User: A helical histidine in the bacterial oxidative damage protection protein meets three consecutive residues of my antibody Fv.

The target: MSDKIKCARCGEKRPALGYAPIPTELGQRIGNEICQPCWALWLQKQNQLINHFGIDLANPDAHQFLFDQMKLFFFNEGVPLAEIDTSKEGTVEW

The starting Fv: VH: EVQLVQSGAEVKKPGSSVKVSCKASGYTLTGYLVHWVRQAPGQGLEWIGYIFMLINQTKYAQKFQGRVTLTSDKSTSTAYMELSSLRSEDTAVYYCARSESNYSYMDVWGQGTTVTVSS VL: DIQMTQSPSSLSASVGDRVTITCRASEHIDNKLSWYQQKPGKVPKLLIYNADDLEEGVPSRFSGSGSGTDFTLTISSLQPEDVATYYCQHTKGKYATFGQGTRLEIK

This is the structural model for those sequences.
């Protein structure tokens, strides 16, 4: 169990993620400052972004885009995208 | 009003290249997929490919692979289509069109750019 | 690439007729199918998305149906301003492909 922290995103005292999910300074910051539940919410948002735009994860620019979205999602840093509306995307088979 | 504005008509010789631009009036295209579609005289719509500017991600129809290059300039929010090794059958109106997502349709179309390839 | 085949390639009908245009995909595309109208001398215009959802501003006489590989565009009562070429397009996956078009004329 990771030690509880006051999460930088939600403000609740919850177990920290406790590891760097990416090998960068941002990853260290997330691991130390973000709770496990907020990390799980990001994974859902990340899937939404990948599916919505058809992102090819082999593309290095895609990684930087997702890192920029992490900064916004967790720390409110950067310029927001318009809210993603999936109502017009129809049925998606998983 | 949301519109896409394309560069003007081109007359080209066989074997040359053409580059067509596409820009949104009053907003940025960087959050959209920008598609390119052509229509030869009296013919149907033919999808060429798309670019997602934010990550420079491109997809091309197999027919155009190797002859088309889709690029963008994020600082001016402009998409470009370059078609090389032009032939007479490339004579067409070339449209840009946007879609909000990988699974969606093209809701806004440019006015079209006529490209004529003749000797 | 997924191939889209429209039928018929052209048709003539009278004002007030029910008109049906079909589109067949070479693979299962769920409901990822849109319909476009192109009037003479105009740019294409979206009519229907997700197979059966009507785009804002499109008259209610237009409707779409189908799922999987077989799709239909219906005009319940043909009007003179409906003279156009109609295209289907799939939006599943990496590529987008149009059908060859259906030219609709008034008798």

What holds them together?

Reply: CDR-H3 surrounds that histidine, target H52, while CDR-H2 covers target F53, I55 and F65. Every structure here is modelled, and every outcome is predicted from those models rather than measured. HC and LC mark the antibody's heavy and light chains, each numbered sequentially.

User: What do HC G31E, Y50F and N102M do?

Reply: The model makes this design less likely to bind than the start. Originally, HC N102 in CDR-H3 shares a backbone hydrogen bond with target H52, while HC G31 and Y50 graze target F53 and G54. The variant has no reliable pose, leaving the cause open.

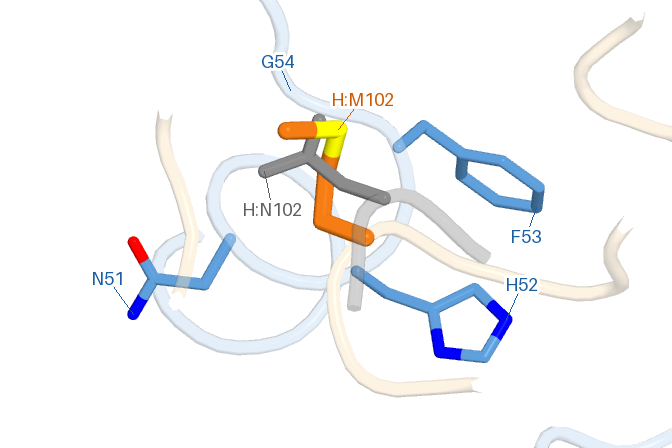
HC N102M near target H52, F53 and G54, with the old side chain gray, the new orange and target residues blue. Throughout, dashed lines are the polar contacts of just the one model drawn; the text goes by what most predictions agree on, which may be fewer bonds.

User: And HC L33Y with Q57N?

Reply: Binding is again predicted to be less likely, so the start remains the running best. HC L33 only brushes target F53, but HC Q57 in CDR-H2 hydrogen-bonds to the backbone of target G54 and D56. Shorter asparagine may not reach, though no dependable structure confirms this.

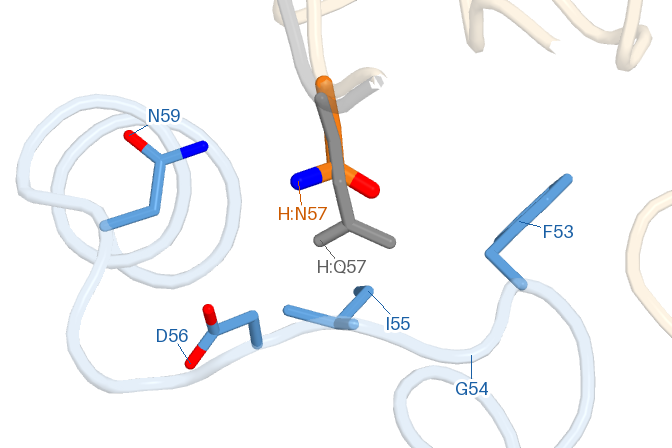
HC Q57N, laid onto the earlier pose, beside target G54 and D56.

User: What about HC L33H and L54I?

Reply: This design is more likely to bind, by the model, and becomes the running best. In CDR-H1, HC H33 hydrogen-bonds to the backbone of target F53, which leucine's side chain cannot do. HC I54 keeps leucine's packing on target F65. The new bond plausibly helps, but neither substitution is tested alone.

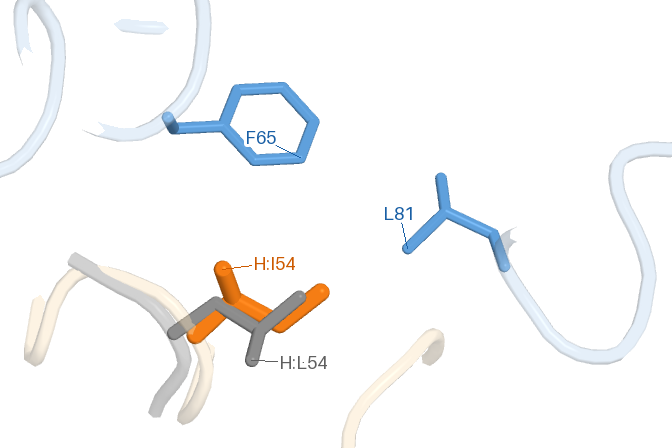
HC L54I near target F65 and L81.

User: HC N102R with LC K32G and A96S?

Reply: The model rates binding more likely, and all three carry forward. HC R102 keeps the backbone bond to target H52 and adds one to the backbone of target N51. LC G32 gives up lysine's bond to target E89, and LC 96 makes no lasting contact either way. Elsewhere, LC N31 gains a hydrogen bond to target T91, and HC Q57 settles against target I55.

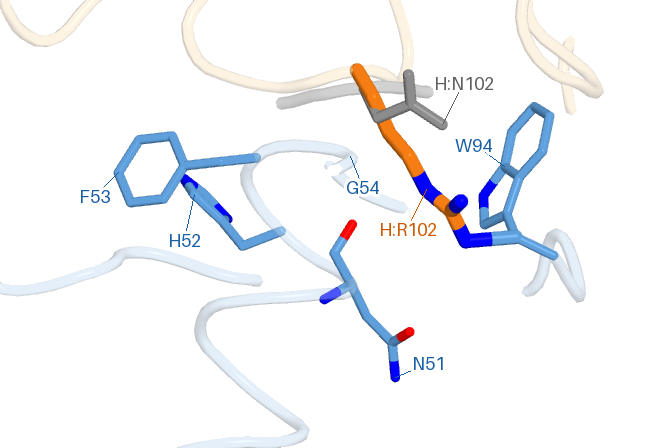
HC N102R beside target N51, H52 and G54.

User: How about HC F52M and I55L with LC G32T and G93S?

Reply: That design is far less likely to bind, by the model, and cannot be placed confidently. In the running best, HC F52 rests on target F53, and HC I55 nestles among target I55, D61, A62 and F65; the LC positions offer little contact. Both HC replacements remain hydrophobic, so shape may matter here.

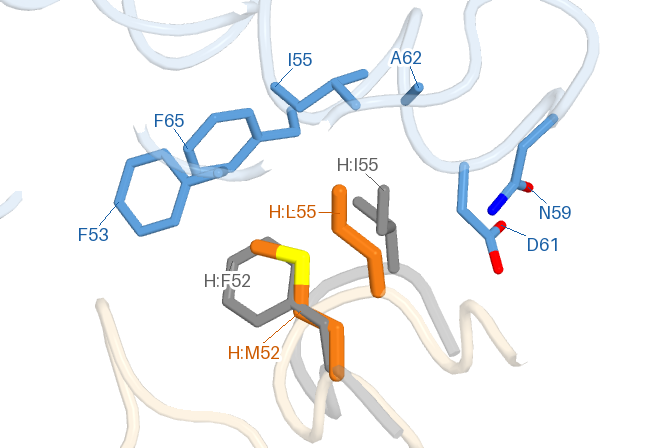
HC I55L and F52M against target F53, I55 and F65.

User: HC H33Y and R102T with LC K92E?

Reply: The predicted chance of binding falls sharply. The substitutions replace HC residues that hydrogen-bond to target F53 and N51, plus a CDR-L3 lysine lying against target V92. Without a trustworthy pose, the blame cannot be divided.

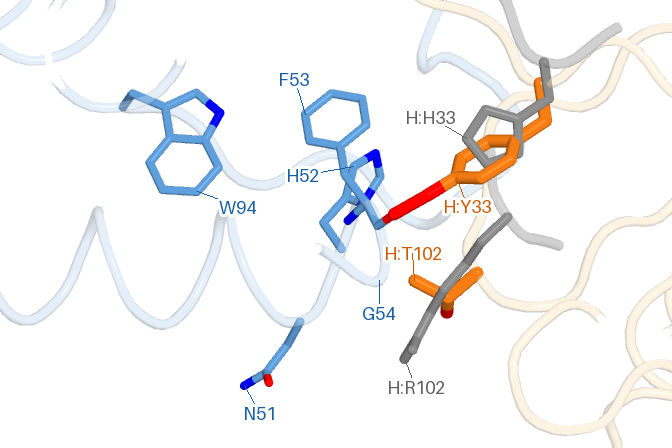
HC R102T and H33Y near target N51, H52 and F53.

User: What happens with HC I54N, N56E and Y103Q?

Reply: The model finds this less likely to bind. HC N54 still meets target F65, but HC E56 loses a faint contact with target D61, perhaps through charge repulsion. HC Q103 keeps target E89 while losing tyrosine's packing on target V92. The backbone bond from HC I55 to target N59 also disappears.

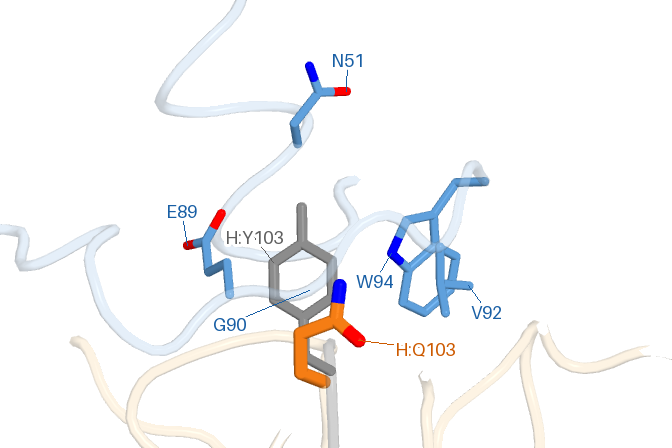
HC Y103Q near target E89 and V92.

User: And HC I54A, T58P, S101G and Y105P?

Reply: Together they make binding more likely in the model, giving a new running best. HC A54 and P105 retain contact with target F65 and K88 respectively, HC G101 eases off target H52, and HC 58 stays uninvolved. HC F52 now also reaches target I55 and F65, so smaller neighbors may let its ring sit closer.

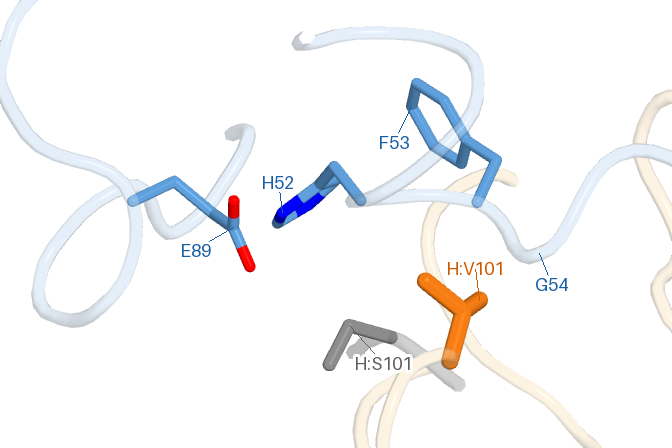
HC S101V near target H52, F53 and E89.

User: Taking a step back, how do HC Y50H and S101V with LC Y49R compare with the design before that, on which they are built?

Reply: They leave it far less likely to bind, by the model, and are dropped. Beforehand, HC S101 lies against target H52, framework LC Y49 against target K88, and HC Y50 skims target G54. Branched valine may crowd the histidine, though the pose is uncertain. The design with HC S101G and Y105P is the one carried forward.

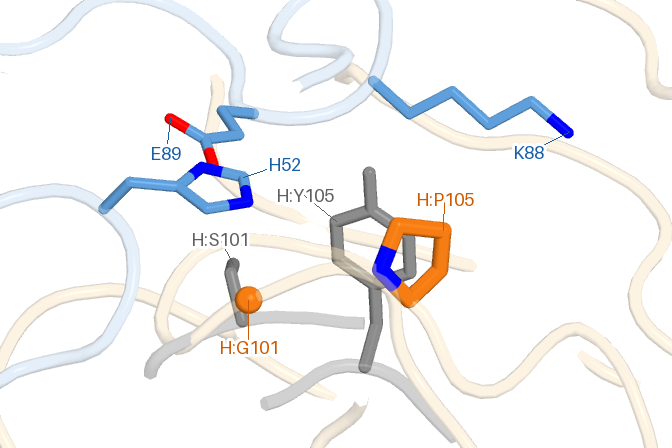
HC S101G and Y105P near target H52, K88 and E89.

User: From there, HC E100D with LC K94D and Y95H?

Reply: Binding becomes more likely, by the model, and all three stay. HC D100 keeps the backbone bond to target H52 and still sits near the like-charged target D85. In CDR-L3, D94 just grazes target G54, and H95 has no steady partner. These contacts do not explain the gain.

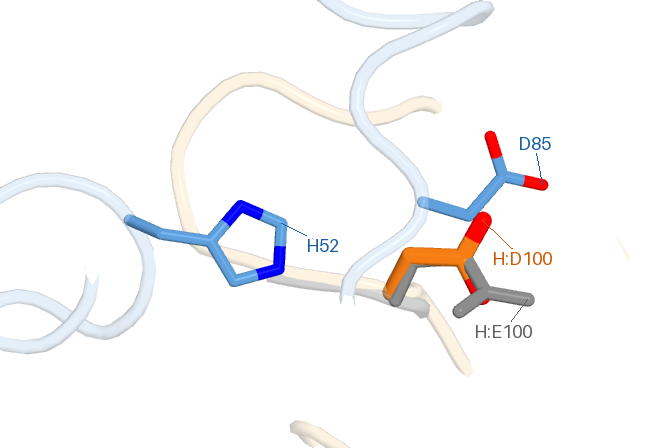
HC E100D near target H52 and D85.

User: What of LC I29G, D30G and Y49R?

Reply: This is predicted more likely to bind and takes over as the running best. The pose shifts: HC D100 leaves target D85, HC R102 gains packing on target F53, and LC 49 and HC P105 release target K88. In CDR-L1, G30 brushes target V92 and W94, while position 29 remains out of contact. Flexible glycines may permit a fit with less charge repulsion.

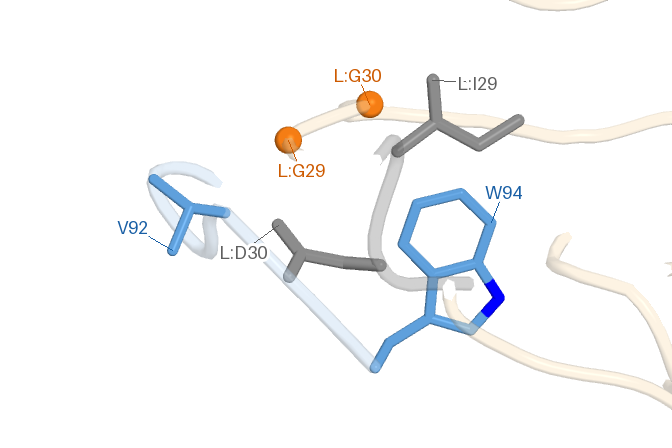
LC D30G and I29G near target V92 and W94, with the old binder laid onto the new pose.

User: HC S104R and LC A51V?

Reply: The model finds binding about as likely as before, so neither is kept. Where serine hardly reaches target H52, HC R104 packs against it, bonds to the backbone of target D85 and forms a salt bridge with target E89. LC V51 grazes target W94. The cost of immobilizing and desolvating arginine may cancel its added contacts.

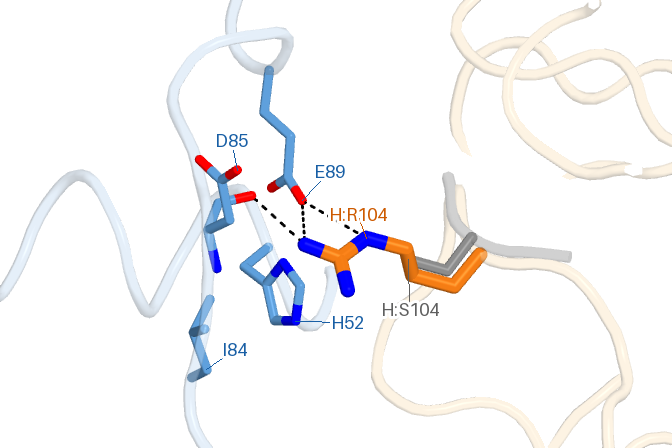
HC S104R among target H52, D85 and E89.

User: HC G101N and S104N with LC N31F?

Reply: By the model, binding is much less likely. HC N101 presses on target H52 and F53, HC N104 drifts toward target D85 and E89, and LC F31 packs on target V92. Despite added contacts, HC D100 loses its backbone bond to target H52, suggesting that bulk at HC 101 distorts the loop.

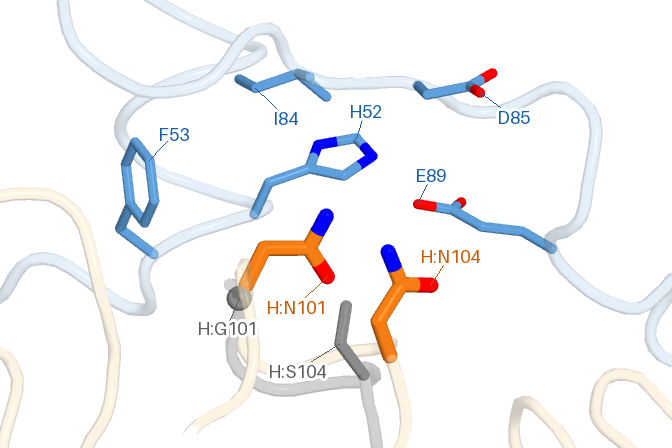
HC G101N and S104N near target H52, F53 and D85.

User: How do HC F52L, R102Q and Y103I fare?

Reply: The modelled likelihood of binding drops steeply. HC L52 holds target F53 but loses target I55 and F65. HC Q102 preserves the bonds to the target backbone, yet both it and HC I103 lose hydrogen bonds to the side chain of target N51. Either lost packing or lost bonding could be responsible.

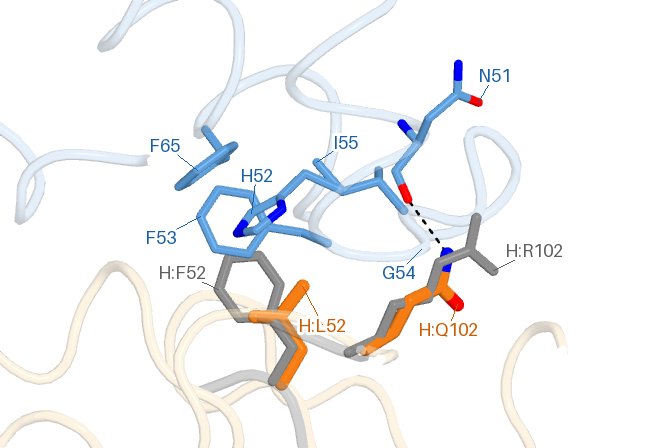
HC R102Q and F52L near target N51, F53, I55 and F65.

User: HC D100S with LC L33T?

Reply: The design is about equally likely to bind in the model, and the running best stands. HC S100 keeps the bond to target H52, which uses the antibody's backbone and so needs no acidic side chain. LC T33 loses leucine's packing on target W94 without an evident net cost.

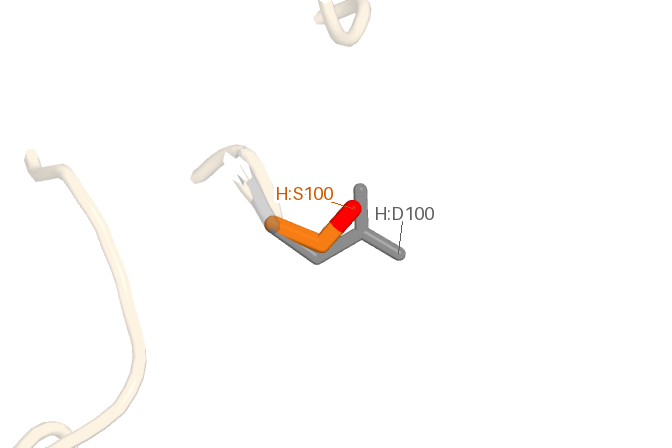
HC D100S, with no target residue close enough to draw.

User: HC I55R and LC G30S?

Reply: These make binding far less likely, by the model, and are discarded. HC I55 fits against target I55, A62 and F65, whereas LC G30 only skims target V92 and W94. Charged arginine probably suits that nonpolar patch poorly, but no reliable pose shows it.

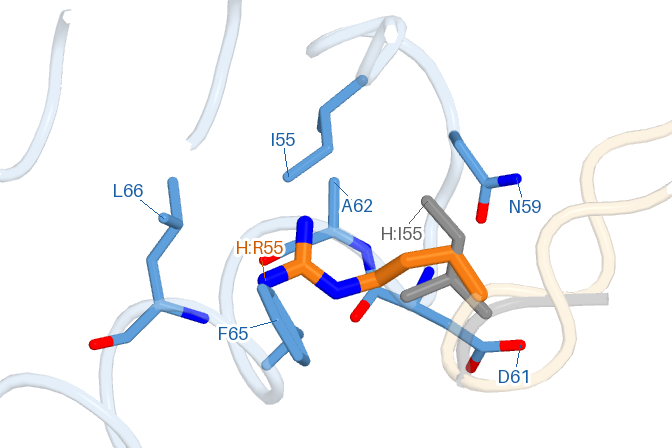
HC I55R, laid onto the earlier pose, among target I55, A62 and F65.

User: Which design is best overall?

Reply: The one completed by LC I29G, D30G and Y49R, predicted far more likely to bind than the start, with a confidently modelled interface. It also carries HC L33H, L54A, T58P, E100D, S101G, N102R and Y105P, and LC K32G, K94D, Y95H and A96S.

Its sequence: VH: EVQLVQSGAEVKKPGSSVKVSCKASGYTLTGYHVHWVRQAPGQGLEWIGYIFMAINQPKYAQKFQGRVTLTSDKSTSTAYMELSSLRSEDTAVYYCARSDGRYSPMDVWGQGTTVTVSS VL: DIQMTQSPSSLSASVGDRVTITCRASEHGGNGLSWYQQKPGKVPKLLIRNADDLEEGVPSRFSGSGSGTDFTLTISSLQPEDVATYYCQHTKGDHSTFGQGTRLEIK

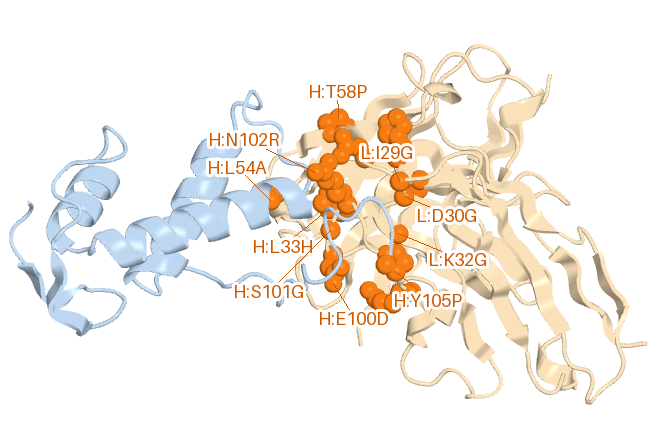
The final complex, target pale blue and binder pale orange, with side chains that differ from the start as orange spheres.

User: What does this target want from a binder?

Reply: The predictions favor aromatic HC F52 and branched, nonpolar HC I55 over target F53, I55 and F65. They favor hydrogen bonds to the target backbone between N51 and D56, supplied by HC H33, Q57 and R102, with HC Y103 against target N51. At the edge, LC L33 and F71 meet target W94, and LC D53 pairs with target K88.

Because substitutions come in groups, individual preferences remain inferences. Small residues appear to suit HC 54 and 101, and HC 100 tolerates change. The predictions argue against bulk at HC 101, charge at HC 55 and removing the rings at HC 52 and 103.